# Nanobody substitutions against an Acidimicrobiales cold-shock protein

Target, a cold-shock protein from Acidimicrobiales (possibly one domain of it): METDALLDGVVTSWDDPRGLGEITAADGRTFALQCTDLADGSRTTEAGAAVTFGVRPGHRGRWQAVAVTRR

Starting nanobody (numbered sequentially, not by an antibody scheme): QVQLQESGGGLVQPGGSLRLSCSASGSTFSIYALGWYRQALGKQRELVANIGSDGKTVYIDSVKGRFTISRDNAKNMVYLQMNSLKPEDTAVYFCNAKDLTPYGYVGGKQYWGQGTQVTVSS

Folding the sequences together gives this model.
């Protein structure tokens, strides 16, 4: 039952009016961030925030951050 | 092939300063996002600072106000000025360059340096 663990990362881009941003993981990969995937329901964050997050495959070659939680 | 080479690491007392440099061979930096990461003994590597091709900078909270990332595209250099160093900043520091991808894309090319040791004695 071993599945992918949550990843640690940092919000490296955040556009508050659009609710869109980017998370960069420790291995350098980047992931899309949408305000609706913030686990606390706040719909807002900021560049520099430390987070843990899950990853779900989306379209081929693209991955999304989900269940994004501030650390 | 892009090769990145870090320099400027060393041993420094708490409160001291170091300037890390990273140079590229074989390519130009101007289109890349650039970053500094660090890995302390027994810990996961973590992003420290990032600078986009547009010049926008991001820092983790623990280094804000103390570290400054900058880039010189003409010289293919990225720098990390580290001031007010603390023992918890002790780590191997790695330079990273990544091909810009459309917003939301993952898996573009990225390149890593070999790392440079920074040691802040308490």
């Amino acid at each position: 039952m071993e599945t992918d663990a949550l990843l640690d990362g940092v919000v490296t881009s955040w556009d508050d009016p659009r609710g869109l941003g980017e998370i960069t993981a420790a291995d350098g990969r980047t992931f899309a961030l949408q305000c609706t995937d913030l686990a606390d329901g706040s719909r807002t964050t900021e560049a520099g925030a430390a987070v843990t997050f899950g990853v779900r495959p989306g379209h081929r070659g693209r991955w999304q951050a989900v269940a994004v939680t501030r650390r | 092939q892009v090769q990145l080479q870090e320099s400027g690491g060393g041993l420094v007392q708490p409160g001291g300063s170091l300037r890390l440099s990273c140079s590229a061979s074989g390519s130009t930096f101007s289109i890349y996002a650039l970053g500094w990461y660090r890995q302390a003994l027994g810990k996961q590597r973590e992003l420290v600072a990032n600078i986009g091709s547009d010049g926008k900078t991001v820092y983790i909270d623990s280094v804000k106000g103390r570290f400054t990332i900058s880039r010189d595209n003409a010289k293919n250099m990225v720098y990390l000025q580290m001031n007010s160093l603390k023992p918890e900043d002790t780590a191997v520091y790695f330079c990273n360059a990544k091909d810009l991808t459309p917003y939301g894309y993952v898996g573009g090319k990225q390149y890593w340096g070999q790392g440079t040791q920074v040691t802040v004695s308490s």

All structures and binding changes here are computed predictions, not lab measurements.

## Design 1

Against the starting parent, Asn50Tyr, Tyr103Phe and Gln110Tyr are predicted to make a poorer binder. The parent's Gln110, in CDR3, hydrogen-bonds to the backbone of target Asp27 and packs against target Gly28. Asn50 (CDR2) and Tyr103 (CDR3) only graze target Thr12 and Arg62, respectively. The variant has no reliable pose, but Gln110 has the most to lose.

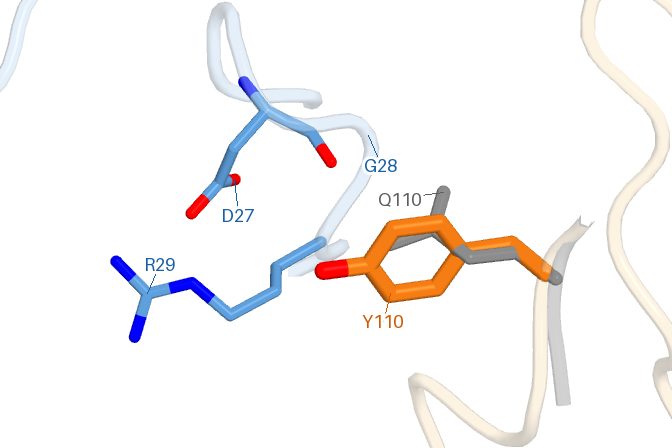
Gln110Tyr overlaid on the parent's pose near target Asp27 and Gly28, with the old side chain gray, the new one orange and target residues blue. The close-ups each come from a single predicted structure, whose polar contacts are dashed; the discussion ignores those that don't recur across predictions.

## Design 2

With Asn50Glu, Lys98Asn and Val106Gln applied, binding is presumably much reduced. In the parent's CDR3, Lys98 hydrogen-bonds to the backbone of target Gly28, and Val106 rests on target Phe31 and Trp63. Asparagine may be too short for the first job and glutamine too polar for the second, though no dependable pose emerges to show it.

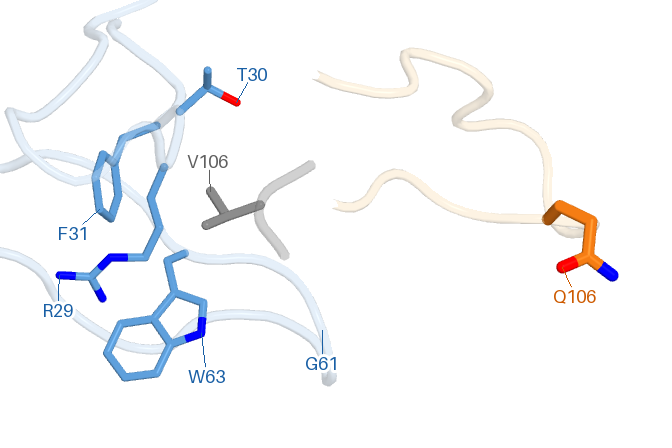
Val106Gln overlaid on the parent's pose near target Phe31 and Trp63.

## Design 3

In simulations, the Asp99Glu/Tyr103Phe variant is predicted to bind more favorably than the parent. CDR3 residue 99 has no stable target contact either way, but Phe103 now packs against target Arg62. The binder's Tyr105 moves its backbone hydrogen bond from target Thr30 to Glu22, and Val106 also reaches that glutamate. The loop seems to reseat, though neither substitution can be credited alone. This becomes the parent.

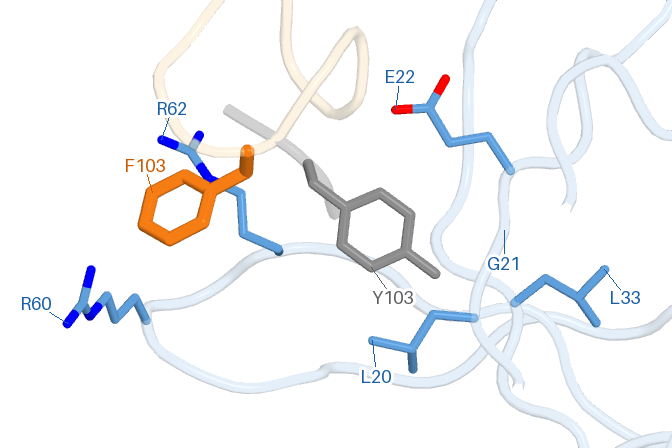
Tyr103Phe near target Glu22 and Arg62.

## Design 4

Gln110Tyr alone greatly weakens predicted affinity, and the complex cannot be placed with confidence. Glutamine's flexible amide suits the backbone of target Asp27, whereas a rigid phenol probably cannot make that hydrogen bond while fitting against target Gly28. This substitution may well have hurt design 1 too.

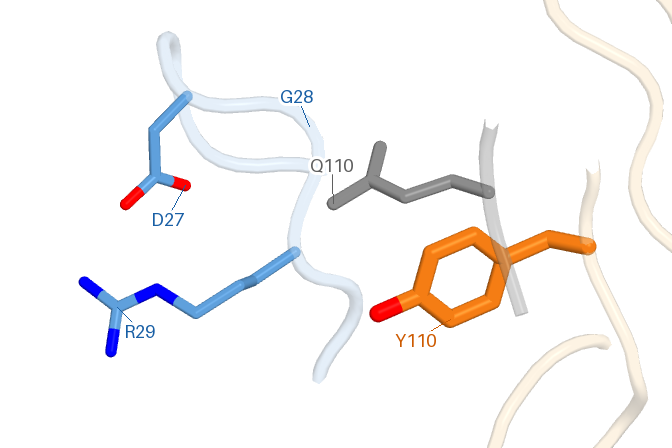
Gln110Tyr near target Asp27, Gly28 and Arg29.

## Design 5

Following Val58His, Phe103Tyr and Tyr105Lys, modelled binding drops sharply. The parent's Val58, in CDR2, sits on target Thr12 and Ala47, a small patch that histidine may fit poorly. Lysine also removes the ring from position 105, which packs against target Glu22 and Thr30, and residue 103 regains its hydroxyl. Without a trustworthy pose, the effects can't be separated.

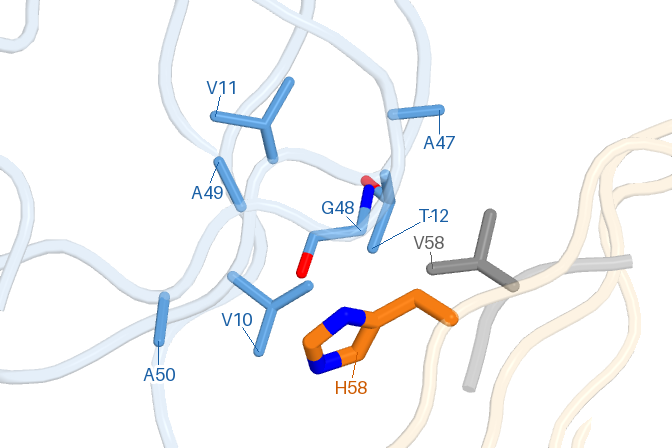
Val58His near target Thr12 and Ala47.

## Design 6

Val58Phe, Lys98Ser and Val106Ile are predicted to leave a far poorer binder, with no settled pose. Serine is unlikely to span the distance from position 98 to the backbone of target Gly28, and phenylalanine may crowd target Thr12 and Ala47. Isoleucine adds just one carbon where the parent's Val106 meets target Glu22, Thr30, Phe31 and Ala32, so it need not be the culprit.

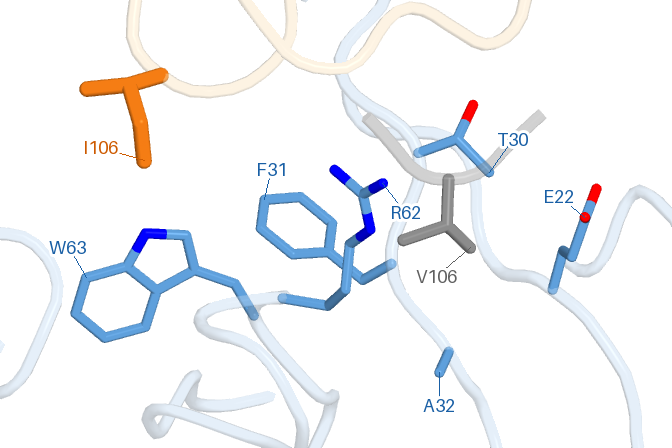
Val106Ile overlaid on the parent's pose near target Phe31, Ala32 and Trp63.

## Design 7

With Gly104Ala applied, binding is presumably reduced. This CDR3 residue goes from brushing target Glu22 to brushing target Arg62, but its neighbors pay more. Phe103 stops packing on target Arg62, and Tyr105 loses both its hydrogen bond and its packing with target Glu22. The loop may need a backbone conformation, or a tight fit, that only glycine allows.

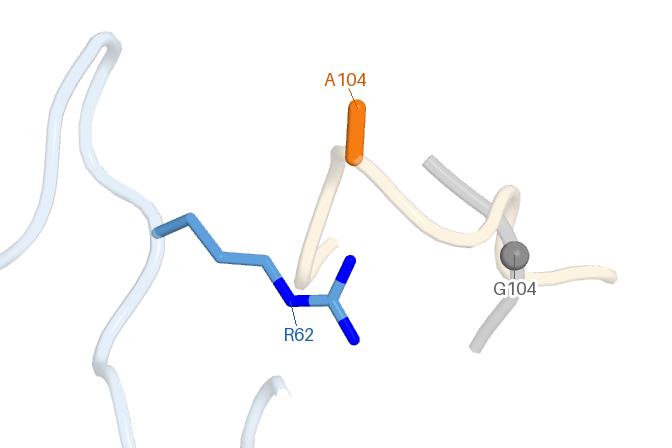
Gly104Ala near target Arg62, with the parent overlaid on the new pose.

## Design 8

The Gly104Lys variant is computed to bind far less favorably than the parent. A positive charge near target Glu22 could in principle form a salt bridge, but no credible pose appears. Together with alanine, this suggests that having any side chain here is the problem.

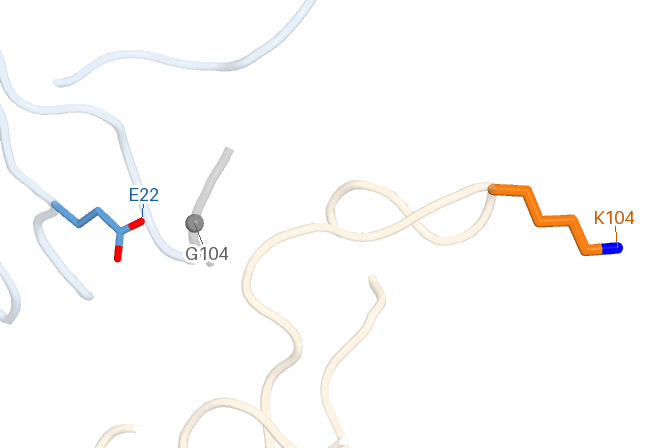
Gly104Lys overlaid on the parent's pose near target Glu22.

## Design 9

Val58Ser with Gln110Gly severely weakens predicted affinity and leaves the pose uncertain. Serine offers less nonpolar surface to target Thr12 and Ala47, and glycine has no side chain to reach the backbone of target Asp27. Either loss could be responsible.

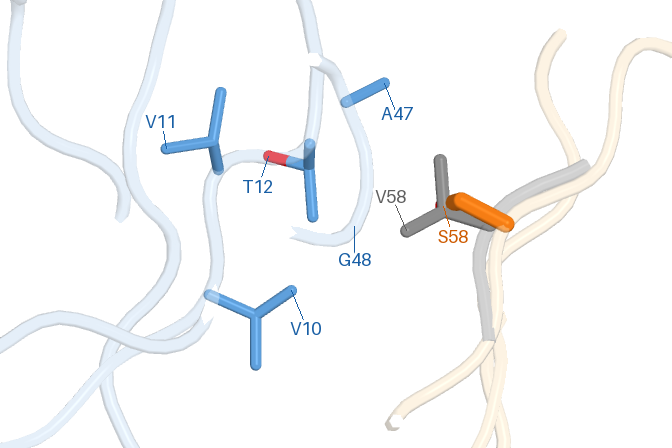
Val58Ser overlaid on the parent's pose near target Thr12 and Ala47.

## Design 10

Following Asn50Tyr, modelled binding is enhanced. Both asparagine and tyrosine pack on target Thr12 from CDR2, but the ring plausibly covers it better. The binder's Lys98 also gains a hydrogen bond to target Thr30. Tyr50 is carried forward, a reminder that an unfavorable combination such as design 1 can hide a useful substitution.

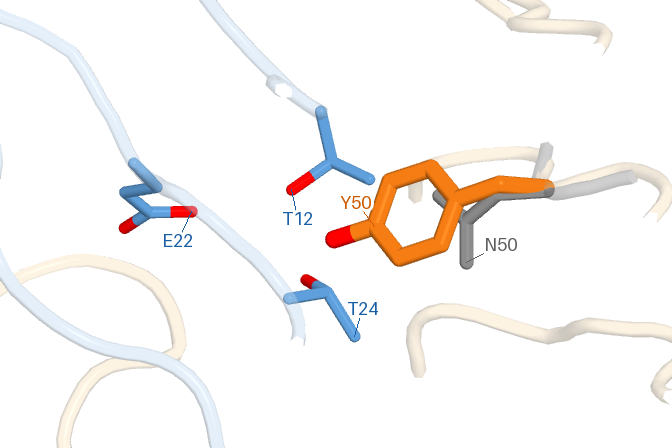
Asn50Tyr near target Thr12, Glu22 and Thr24.

## Design 11

Against the parent, Leu100Pro is predicted to give a better binder. Neither residue makes lasting contact with the target, so the contacts don't explain it. Proline restricts the backbone and might hold CDR3 nearer its bound shape. It stays in the new parent.

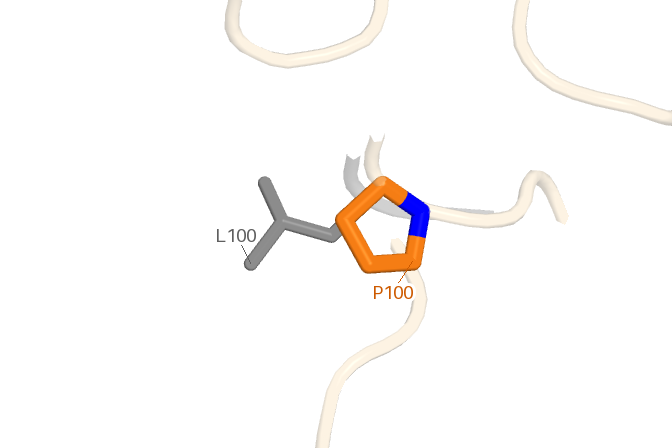
Leu100Pro, with no target residue close enough to draw.

## Design 12

With Phe103Arg, Tyr105Phe and Val106Ile applied, binding is presumably enhanced. Arg103 gives up packing on target Arg62 for glancing contacts with target Glu22, Ala32, Trp63 and Gln64. Phe105 keeps the backbone hydrogen bond to target Glu22 but no longer packs on Thr30.

Ile106 holds on to target Glu22, Phe31 and Ala32 while trading Thr30 for Trp63, and the binder's Gly107 gains a backbone-to-backbone hydrogen bond with target Thr30. Fuller hydrophobic packing and the new backbone pairing are plausible reasons, but the credit belongs to the set. All three are carried forward.

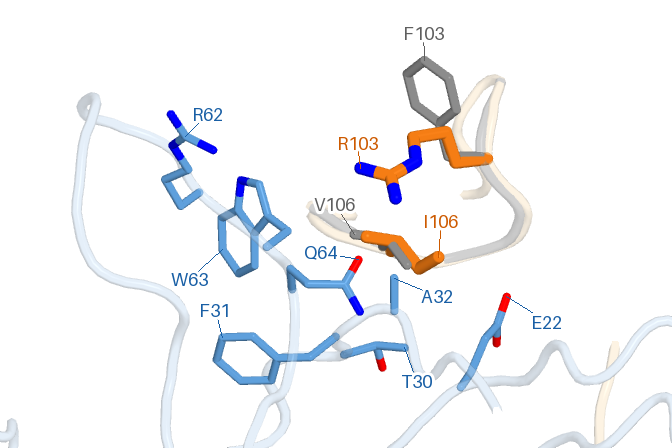
Val106Ile and Phe103Arg near target Glu22, Phe31, Ala32 and Trp63.

## Design 13

In simulations, the variant with Gly104Ser, Ile106Thr and Gly107Ala is predicted to bind far less favorably than the parent, with no well-defined pose. Threonine puts a hydroxyl where isoleucine meets target Phe31 and Trp63. Both glycines also gain side chains, which could distort the loop and its backbone pairing with target Thr30.

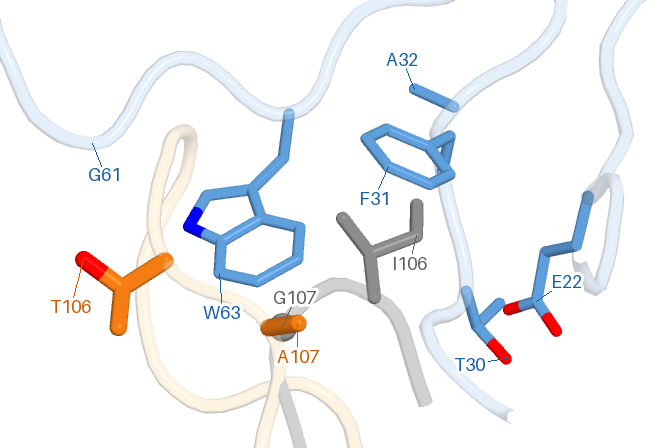
Ile106Thr and Gly107Ala overlaid on the parent's pose near target Thr30, Phe31 and Trp63.

## Design 14

Tyr59Asn leaves predicted affinity about as it is. Either side chain at this CDR2 position only skims target Gly48, so it probably contributes little. Framework Leu47 picks up packing on target Thr24 without evident benefit, and the parent keeps Tyr59.

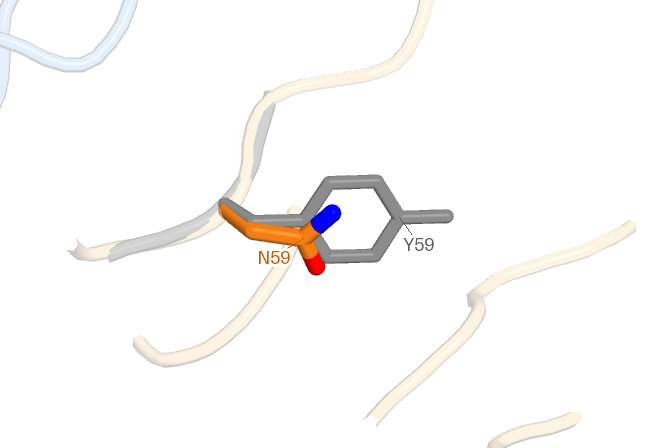
Tyr59Asn, with no target residue close enough to draw.

## Design 15

Following Phe105Trp and Ile106Leu, modelled binding is greatly reduced. Trp105 packs on target Arg62 but loses the backbone hydrogen bond to Glu22. Leu106 retains only target Trp63, and Gly107 no longer pairs with target Thr30. New packing between binder Leu47 and target Thr24 does not compensate. The larger ring or leucine's different branching seems to unseat the loop, so hydrophobicity alone is not enough.

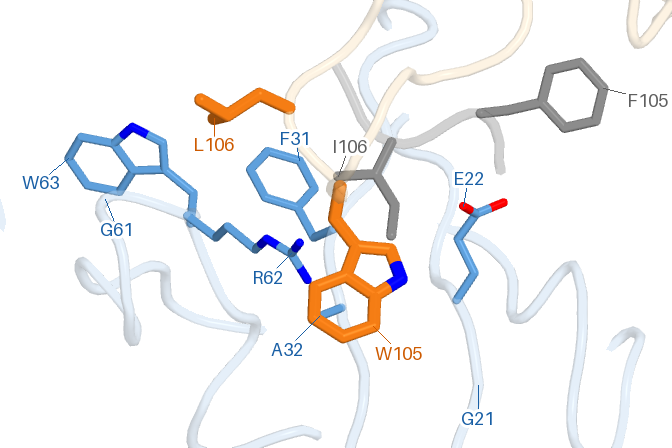
Ile106Leu and Phe105Trp near target Glu22, Arg62 and Trp63, with the parent overlaid on the new pose.

## Design 16

Tyr50His, Lys98Val and Gly107Ile are predicted to make a much poorer binder, whose pose is unresolved. Histidine shrinks the ring on target Thr12, valine cannot replace lysine's hydrogen bond to target Gly28, and isoleucine adds bulk where the backbone pairs with target Thr30. Any of these could contribute.

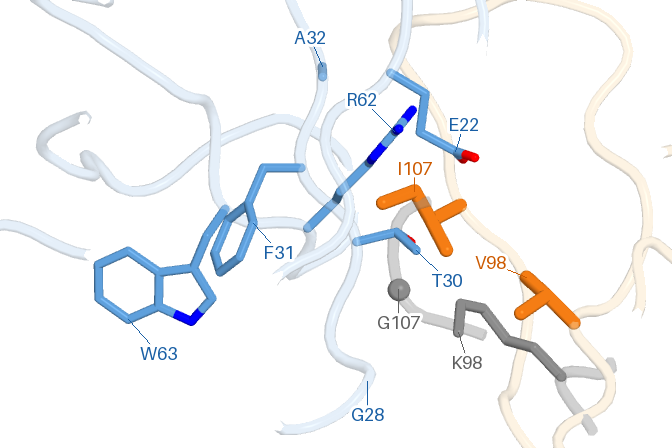
Gly107Ile and Lys98Val near target Gly28, Thr30 and Phe31.

## Design 17

With Ile106Pro and Gly107Ser applied, binding is presumably far weaker. Pro106 keeps only target Trp63, Ser107 loses the pairing with target Thr30, and Phe105 loses its hydrogen bond to target Glu22. Binder Leu47 and Ile60 gain packing on target Thr24 and Val10, respectively, but that is not enough. Unlike at position 100, proline here sits within the contacting stretch, whose backbone it may distort.

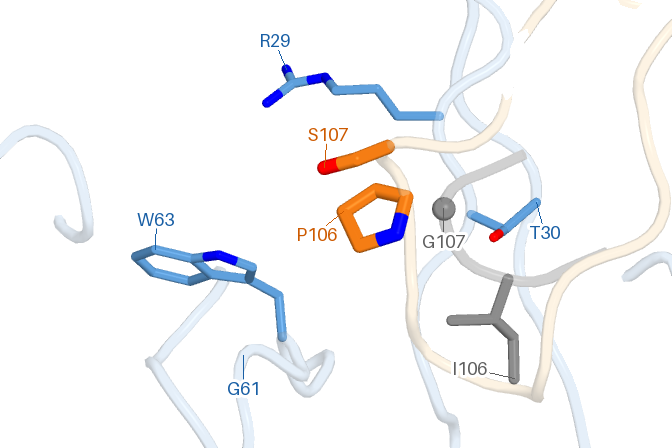
Ile106Pro and Gly107Ser near target Thr30 and Trp63, with the parent overlaid on the new pose.

## Design 18

The variant with Val58Ile, Arg103Tyr and Ile106Val is expected, from simulations, to bind far less favorably than the parent. Ile58 still packs on target Thr12 and Ala47, and Tyr103 even hydrogen-bonds to target Arg60 while packing on Arg62. Val106 loses target Trp63 but keeps its other partners. That loss, or the loss of arginine's light contacts, may matter, but the contacts don't account for so large a drop.

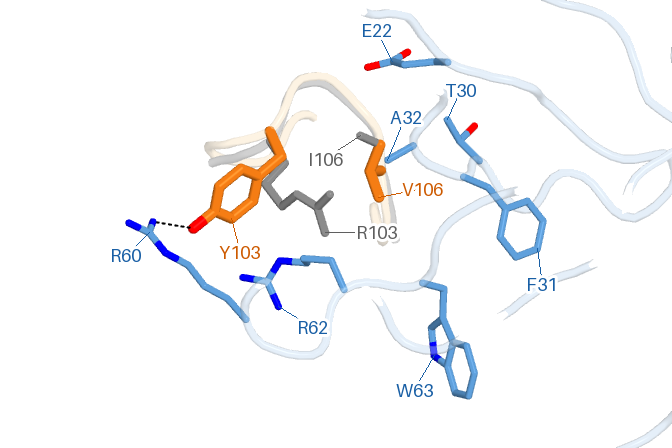
Ile106Val and Arg103Tyr near target Arg60, Arg62 and Trp63.

## Design 19

Gly104Ala with Gly107Lys strongly weakens predicted affinity and yields no convincing pose. Alanine at 104 is already unfavorable alone in design 7, and lysine may further disturb the backbone pairing with target Thr30. Position 107 is never changed by itself, so the case for glycine there is less direct.

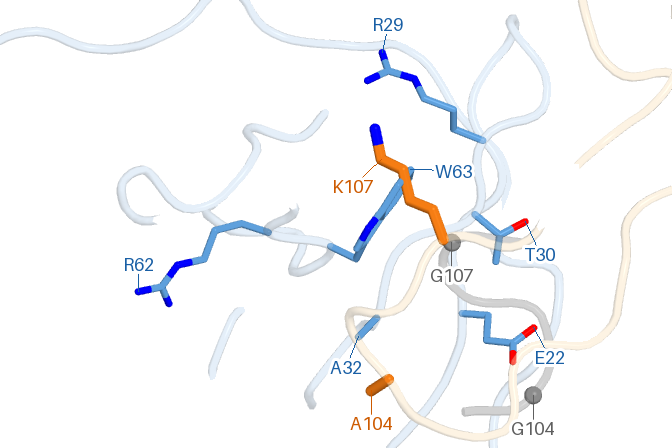
Gly104Ala and Gly107Lys overlaid on the parent's pose near target Glu22 and Thr30.

## What this target wants from a binder

The best is design 12, which carries Asn50Tyr, Asp99Glu, Leu100Pro, Tyr103Arg, Tyr105Phe and Val106Ile relative to the start. It is predicted to bind far better than the starting nanobody, with a confidently modelled interface.

Final sequence: QVQLQESGGGLVQPGGSLRLSCSASGSTFSIYALGWYRQALGKQRELVAYIGSDGKTVYIDSVKGRFTISRDNAKNMVYLQMNSLKPEDTAVYFCNAKEPTPRGFIGGKQYWGQGTQVTVSS

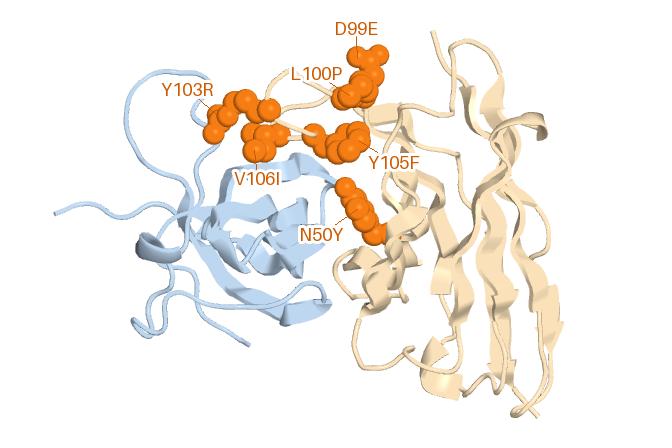
The final complex, with the target pale blue, the binder pale orange and side chains that differ from the start as orange spheres.

The predictions favor a CDR3 that combines backbone hydrogen bonds with closely fitted packing. Phe105 bonds through its backbone to target Glu22, Gly107 pairs with the backbone of target Thr30, and between them the β-branched Ile106 packs on target Glu22, Phe31, Ala32 and Trp63. Glycine at 104 and proline at 100 appear to support that shape, while arginine at 103 is favored only as part of a set.

Long polar side chains are favored at Lys98 and Gln110, which reach the backbone of target Gly28 and Asp27, respectively. In CDR2, the predictions favor the aromatic Tyr50 on target Thr12 and the compact Val58 on target Thr12 and Ala47. Framework Tyr37 and Trp112 cover target Ala26 to Gly28, and Leu47 covers target Val10, though none of these three is varied.

The clearest things to avoid, by these predictions, are a side chain at 104 and tyrosine at 110. Shortening Lys98, replacing Val58 or Gly107, and putting polar residues, leucine or proline at 106 are also disfavored, but only on the evidence of combined substitutions.